Engineer: What is the target, and where is the site?

Analyst: It is a Dabb family protein from Actinomycetospora, possibly just one domain of it. The site spans a helical stretch, a neighbouring strand and nearby loops. Every structure and outcome here is predicted, and none rests on a binding measurement.

Engineer: The target sequence is: MSVTHVVTFTWVEGTTPETVENIRARLQGWIDRGEGLDGLTAWHGGSDLGLAAGNAAFGVSATCVDRAAYVRYRDHPEHRAIISEHIAPHIATRSAVQFEHAS

The starting binder, a nanobody numbered sequentially along its chain, is: QVQLQESGGGLVQAGGSLRLSCAASGYGFFLLEMGWYRQAPGKEREFVAAILPNGSTKYADSVKGRFTISRDNAKNTVYLQMNSLKPEDTAVYYCAATENSGRPPDYWGQGTQVTVSS

Computed backbone of the complex, before any changes:
């Protein structure tokens, strides 16, 4: 069973579009290099489009072949570094889910 | 999985101070809202303090100005500095962690006893 992880964030007041783009680019750069991410089959991340009121500000979707592949993605040293150094200081709220599905 | 272990509880005279620590192990500490709850004998567990990933803090009215929560992300540790302790602060204190905003805590420590003598 594949595992998809979805997370959304809202940002603290004063977070600039430049800061958010730097976060997106760092995450995408890490994903594009792909080292230690065996079993990650799809990844998408970006800012909300404003198509509905009450949406979060930013989302990430990651699909993995199994739970072990998700754990490698979750615990990846570069992922943790990007989160701690660049994302966490700006988070106002976070909501996340992981669910199983057929590939 | 996140595991939480409290320390620093004990017996202290009213007006005294204690500092609780909570060591976290597992993933994602810096994404978690960390908090302290307490439960006195015969009472429900109640909120004491929380600190968000961005460093913002929240306190129960009964402890504002006396208690300070802080976090050290490099050490995966959260602290509760408790000053001007009162007998009413006597309780088992629990460290807690919350993954998703607005939800009850997902992870709990075993608790540490704080006893304030008059």
């Amino acid at each position: 069973m594949s595992v998809t992880h979805v997370v959304t964030f809202t940002w603290v007041e004063g977070t600039t579009p430049e800061t958010v783009e730097n976060i997106r680019a760092r995450l995408q750069g890490w994903i594009d290099r792909g080292e230690g991410l065996d079993g990650l089959t799809a990844w998408h991340g970006g800012s909300d489009l404003g198509l509905a009121a009450g949406n979060a500000a930013f989302g990430v979707s990651a699909t993995c072949v199994d739970r072990a592949a998700y754990v490698r993605y979750r615990d990846h040293p570069e992922h943790r570094a990007i989160i701690s150094e660049h994302i966490a200081p700006h988070i106002a709220t976070r909501s996340a889910v992981q669910f199983e599905h057929a590939s | 999985q996140v595991q939480l272990q409290e320390s620093g509880g004990g017996l202290v005279q009213a007006g005294g101070s204690l500092r609780l620590s909570c060591a976290a192990s597992g993933y994602g500490f810096f994404l978690l809202e960390m908090g302290w709850y307490r439960q006195a004998p015969g009472k429900e567990r109640e909120f004491v303090a929380a600190i968000l990933p961005n460093g913002s803090t929240k306190y129960a009215d009964s402890v504002k100005g006396r208690f300070t929560i802080s976090r050290d992300n490099a050490k995966n540790t959260v602290y509760l500095q408790m000053n001007s302790l009162k007998p009413e602060d006597t309780a088992v204190y629990y460290c807690a962690a919350t993954e998703n905003s607005g939800r009850p805590p997902d992870y709990w420590g075993q608790g540490t006893q704080v006893t304030v003598s008059s």

Call the best design so far the parent. Which is predicted to bind more tightly, the starting design or Y27L+G28S+F30V?

Analyst: The variant, which becomes the parent. These swaps lie in CDR1, facing the target's helical stretch. L27 rests against target R74 as the tyrosine does, and S28 grazes R74 where glycine has no steady contact. V30 keeps phenylalanine's contacts with target I83 and S84 but gives up R80. Smaller side chains at 27 and 30 may fit better, but no swap can be credited alone.

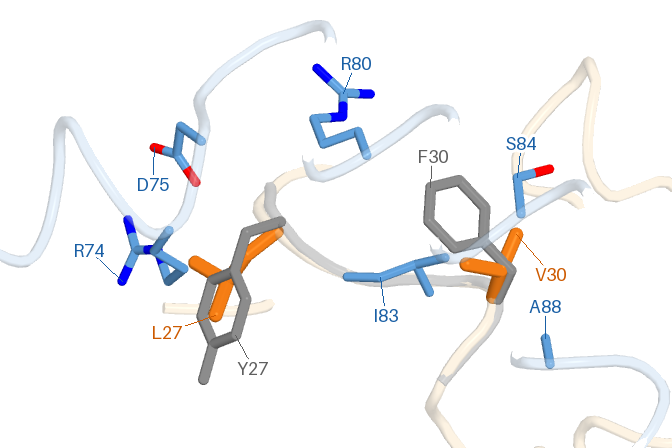
F30V and Y27L near target R74, R80, I83 and S84, with old side chains gray, new ones orange and target residues blue. Here and below, any dashes link polar atoms that lie close in one sampled model; the discussion ignores those that don't recur across predictions.

Engineer: Verdict on P53I?

Analyst: Predicted to be beneficial, so it carries forward. In CDR2, proline only brushes target A88, whereas isoleucine nestles against A88, I91 and R94. Its branched hydrocarbon probably covers a largely nonpolar patch that proline cannot reach.

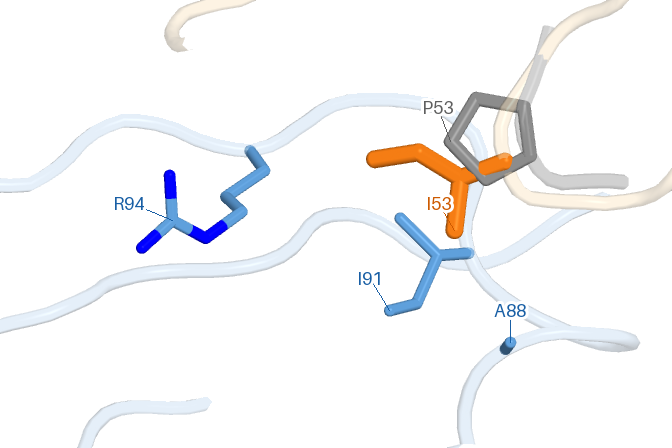
P53I beside target A88, I91 and R94.

Engineer: Is S101N bad news for binding?

Analyst: Yes, very bad news in the prediction. In CDR3, S101 lies against T93 on the target strand and hydrogen-bonds to the backbone of R94, including a backbone-to-backbone link. Asparagine keeps the T93 contact and some bonding to R94, but loses that link. Its larger side chain may sit poorly so close to the strand.

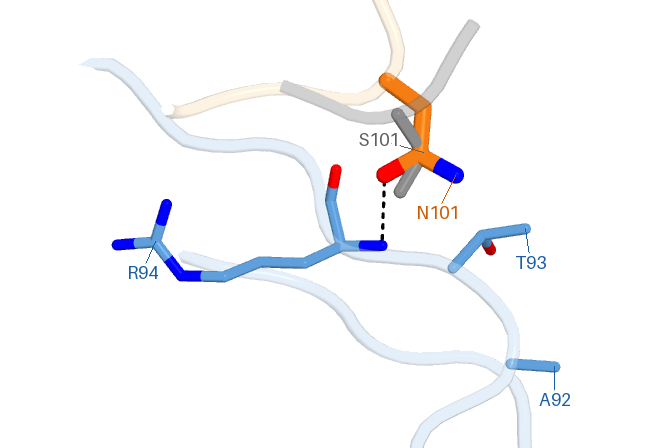
S101N beside target A92, T93 and R94.

Engineer: Is G26E likely to be harmful?

Analyst: No, likely neutral, and the parent stays. This CDR1 glycine has no steady target contact. Glutamate forms a salt bridge with target R74 but also approaches the like-charged D75, so attraction and repulsion may cancel. The backbone of binder N73 also gains a hydrogen bond to target R80.

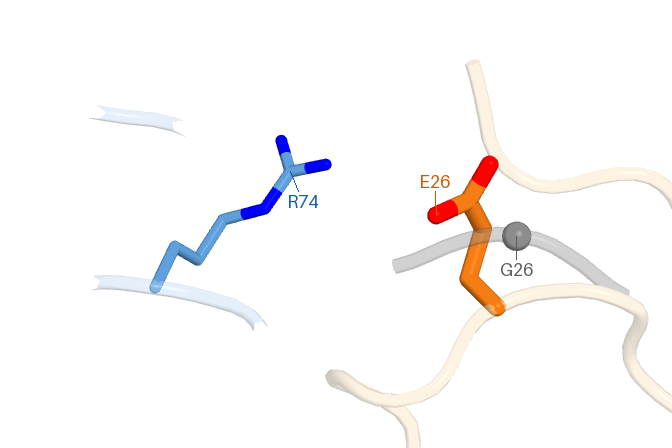
G26E beside target R74.

Engineer: True or false: S101G is predicted to bind less tightly than the parent.

Analyst: True, and by a wide margin. Glycine holds no steady contact with target T93 or R94. With no hydroxyl and a more flexible backbone, it probably fails to hold CDR3 against the strand.

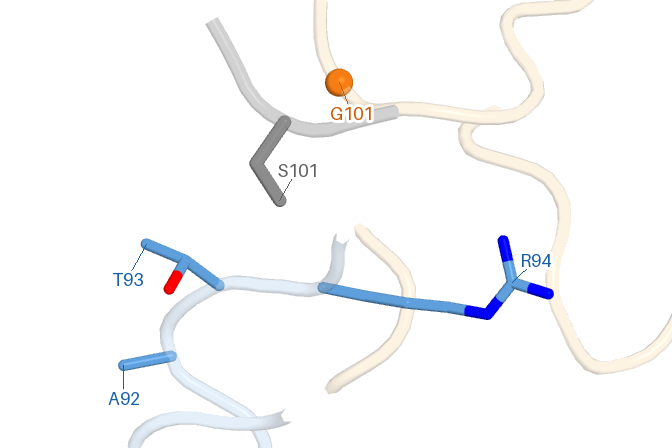
S101G beside target A92, T93 and R94.

Engineer: Does I53Q improve on the parent?

Analyst: No, predicted binding declines. Glutamine keeps isoleucine's contact with target I91 but loses A88 and R94, and binder N76 loses a hydrogen bond to target R80. A polar amide seems a poorer cover for this patch.

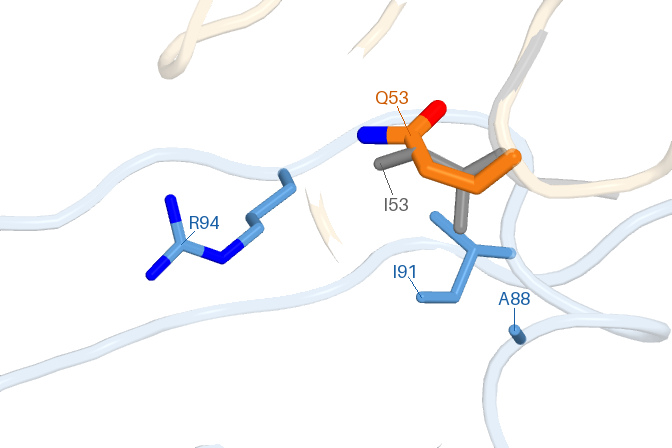
I53Q beside target A88, I91 and R94.

Engineer: Compare N54V with the parent: which should bind more tightly?

Analyst: The parent, by far, in the prediction. N54 in CDR2 touches target P89 and hydrogen-bonds to the backbone of I91, in a target loop. Valine touches target V12 instead, and its side chain cannot hydrogen-bond, which probably explains much of the drop. Binder N76 also loses its bond to R80.

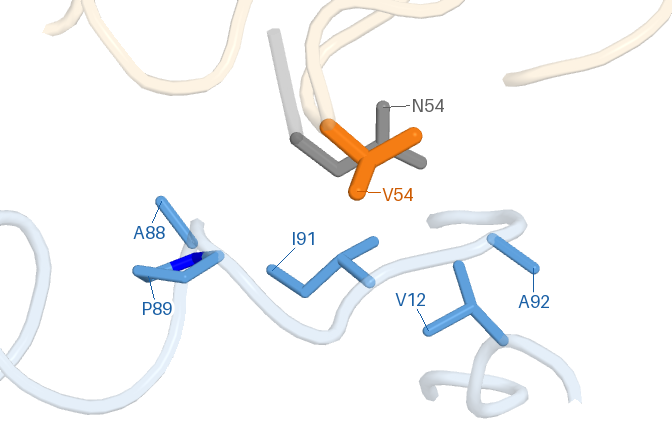
N54V beside target V12, P89 and I91.

Engineer: What is the verdict on L31M?

Analyst: Predicted to be neutral, so L31 stays. This CDR1 leucine lies against target I83 and R94, between helix and strand. Methionine keeps those and reaches target F9 and I91, while binder N73 gains a backbone bond to R80. The extra contacts bring no clear gain, perhaps because ordering a flexible side chain has a cost.

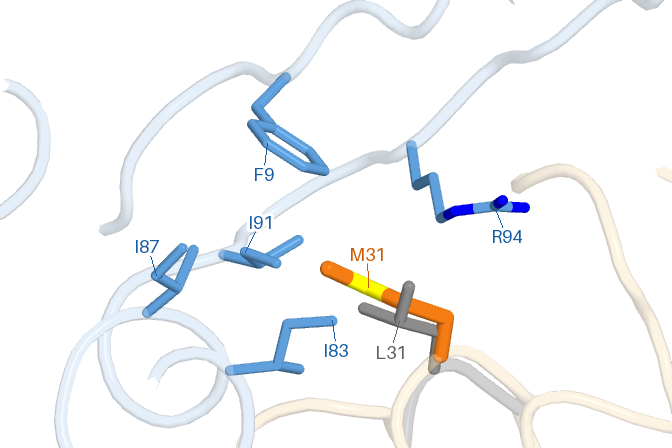
L31M beside target F9, I83, I91 and R94.

Engineer: Would I53Y+E99Y+S101R be bad news?

Analyst: Yes, it is predicted to be far worse. It has no reliable placement on the target, so I cannot describe new contacts. It replaces the well-fitted I53, the small S101, and CDR3's E99, which holds target R94 through a salt bridge and a backbone hydrogen bond. Tyrosine cannot supply that charge, but any of these swaps could be responsible.

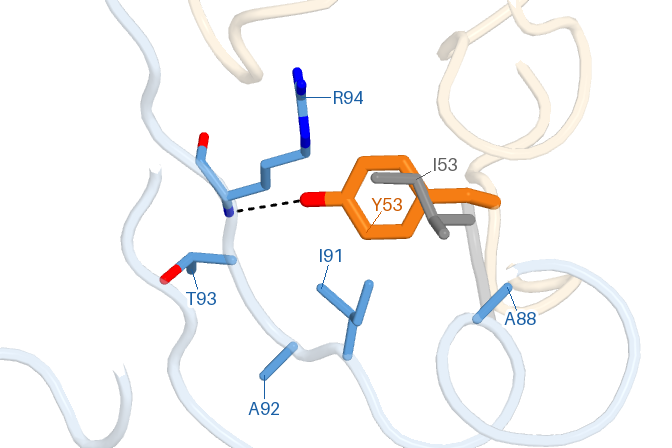
I53Y beside target A88, I91 and R94.

Engineer: Is G26S likely to hurt binding?

Analyst: No, it is predicted to help, and it joins the parent. Neither glycine nor serine touches the target steadily, and binder N76 loses its bond to R80, so contacts don't explain the gain. Serine might restrain CDR1, but that is conjecture.

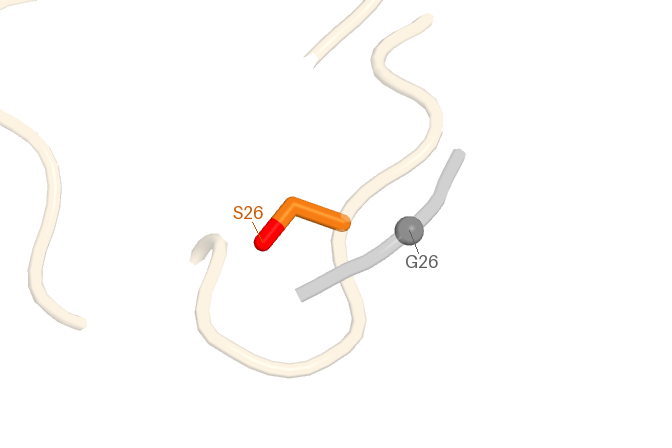
G26S, with no target residue close enough to be drawn.

Engineer: True or false: S28F weakens predicted binding relative to the parent.

Analyst: True. Serine only skims target R74 and D75, while phenylalanine presses against R74. A large nonpolar ring may be unsuited to this charged surface, even though it makes firmer contact.

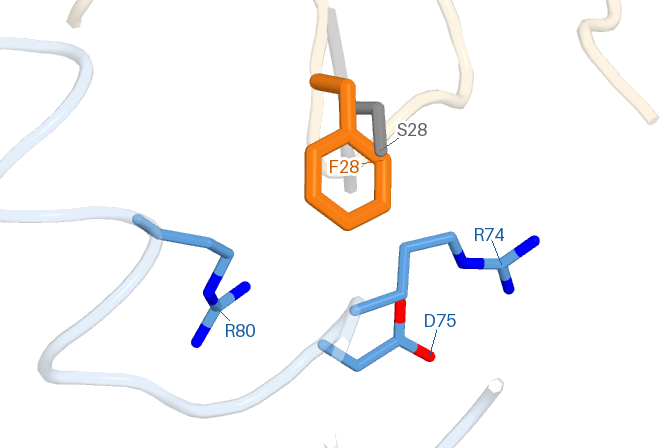
S28F beside target R74, D75 and R80.

Engineer: Does L27H+N54M+E99W bind better than the parent?

Analyst: No, computed binding declines. In this parent, L27 lies against target D75 and R80, with a backbone hydrogen bond to R80; histidine touches R74 instead. M54 keeps asparagine's contacts with target V12 and P89 but loses the bond to I91. W99 keeps the backbone bond to R94 without the salt bridge. Binder V30 also loses target I83, and binder N100 loses target S95. The blame cannot be divided among the swaps.

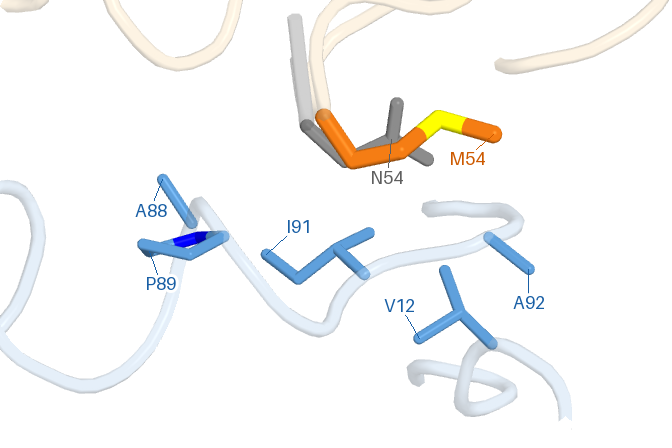
N54M beside target V12, P89 and I91.

Engineer: Compare S101N with the present parent, which carries S26: which binds more tightly?

Analyst: The parent is predicted to, by a long way. This time asparagine preserves serine's contacts with T93 and R94, including the backbone-to-backbone link, so the contacts don't explain the result. Losing that link therefore cannot be the whole story for the earlier S101N either. Asparagine may simply fit poorly here.

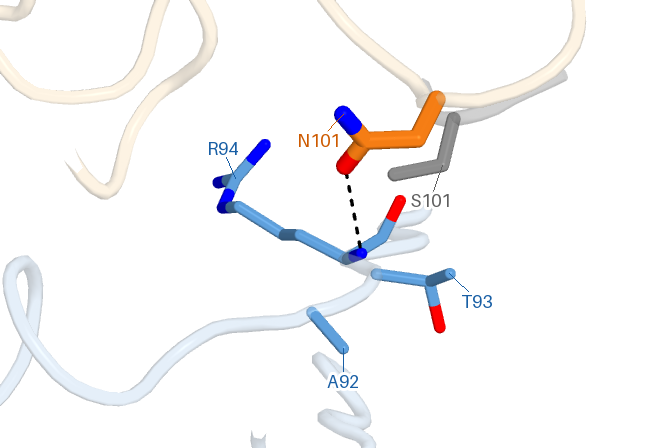
S101N beside target A92, T93 and R94.

Engineer: And the verdict on N54I?

Analyst: Strongly detrimental in the prediction. Isoleucine touches target V12 and I91 but loses P89 and the hydrogen bond to the I91 backbone. Binder V30 also slips off I83. As with valine, nonpolar contact appears not to replace the amide's bond.

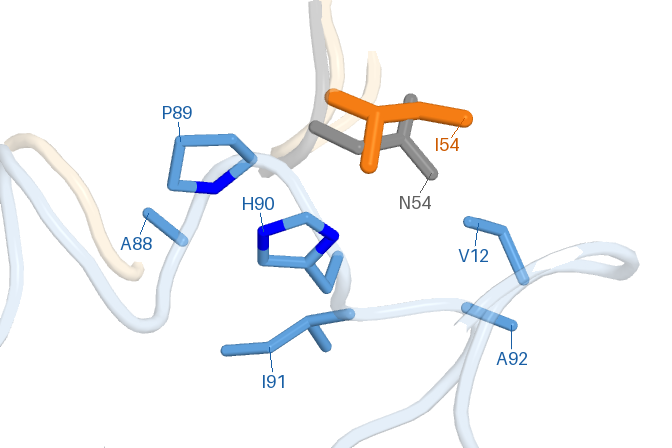
N54I beside target V12, P89 and I91.

Engineer: Is L27F+L31I+S101R bad news for the binder?

Analyst: Yes, predicted binding is much poorer. The pose is too uncertain to show what becomes of L27's contacts with the helical stretch, L31's with I83 and R94, or S101's with the strand. Arginine is a suspect given the other swaps at 101, but it is never tried alone.

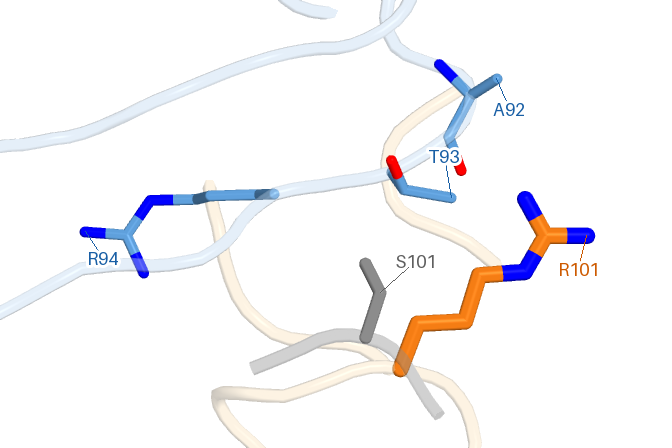
S101R beside target A92, T93 and R94, with the variant laid onto the parent's pose.

Engineer: Is I53P likely to be harmful?

Analyst: Yes, it is expected to weaken binding. Restoring proline gives up target I91 and R94 and leaves only a light touch on A88, while binder V30 loses I83. This mirrors P53I and supports the idea that isoleucine fills that patch.

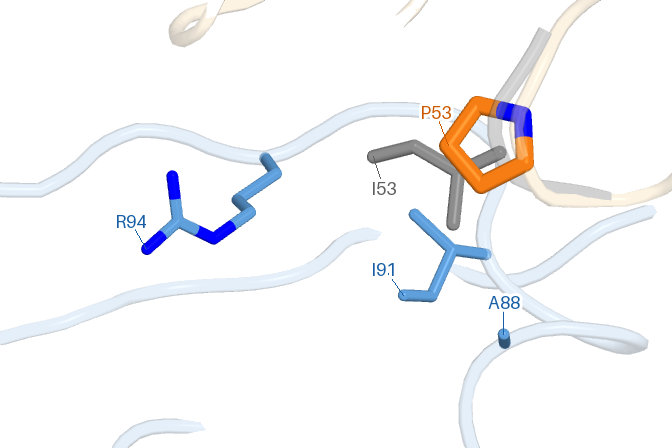
I53P beside target A88, I91 and R94.

Engineer: True or false: N54L should bind less tightly than the parent.

Analyst: True, far less tightly in the prediction, and it has no dependable pose to read contacts from. Leucine is close to asparagine in size and shape but has no amide to bond with the I91 backbone. That suggests polarity matters here more than bulk.

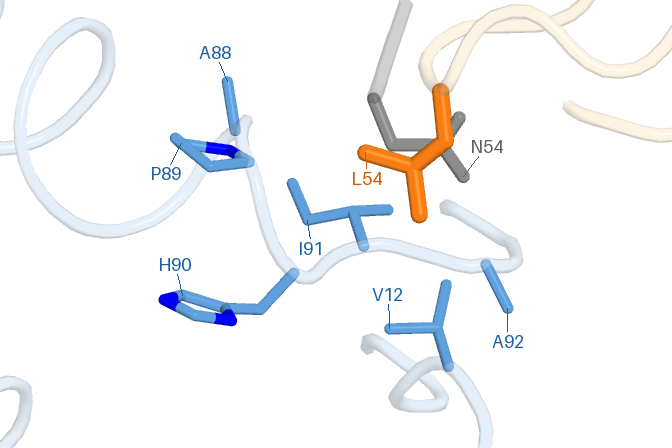
N54L beside target V12, P89 and I91.

Engineer: Does S28L+L31S+N100D improve binding over the parent?

Analyst: No, predicted binding falls sharply, and the variant cannot be placed with confidence. In the parent, N100 of CDR3 rests against target S95 and hydrogen-bonds to the backbone of A96. Aspartate adds charge and lacks the amide's donor group, S31 removes nonpolar bulk, and L28 adds it near a charged surface. Their effects cannot be separated.

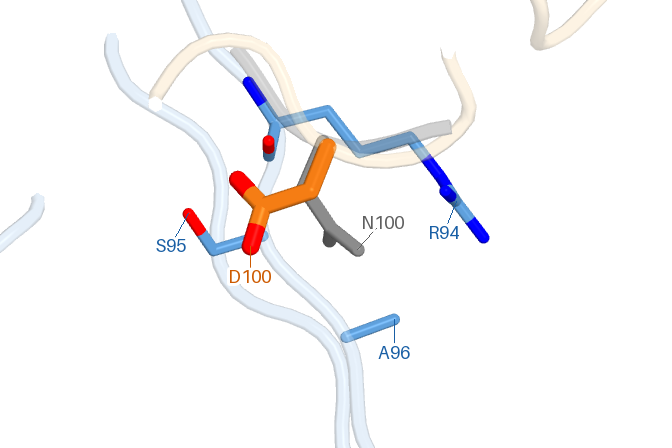
N100D beside target R94, S95 and A96, with the variant laid onto the parent's pose.

Engineer: Which design comes out best overall?

Analyst: The one carrying G26S+Y27L+G28S+F30V+P53I. It is predicted to bind far better than the start, with a confidently modelled interface.

Its sequence is: QVQLQESGGGLVQAGGSLRLSCAASSLSFVLLEMGWYRQAPGKEREFVAAILINGSTKYADSVKGRFTISRDNAKNTVYLQMNSLKPEDTAVYYCAATENSGRPPDYWGQGTQVTVSS

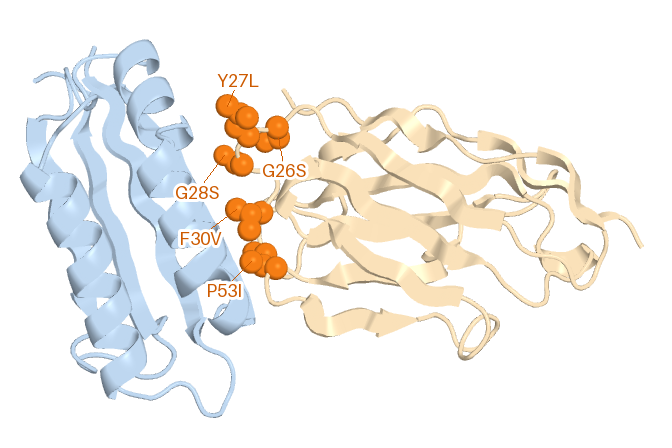
The whole final complex, with the target pale blue, the binder pale orange and side chains that differ from the start as orange spheres.

Engineer: So what does this target want from a binder?

Analyst: The predictions favor CDR3 lying along the target strand, with serine at binder position 101 against T93 and R94. E99 pairs its negative charge with R94 and N100 bonds to the A96 backbone, though neither is tested alone. In CDR2, they favor isoleucine at 53 to cover A88, I91 and R94, and asparagine at 54 to bond with the I91 backbone.

In CDR1, they favor moderate nonpolar side chains: L27 and V30 against the helical stretch, supported only as part of a group, and leucine or equally methionine at 31. Serine suits 28, and also 26 for reasons the contacts leave open.

They argue against glycine or asparagine at 101, nonpolar replacements at 54, proline or glutamine at 53, and phenylalanine at 28. Added contacts alone, even a salt bridge, are no guarantee of better predicted binding.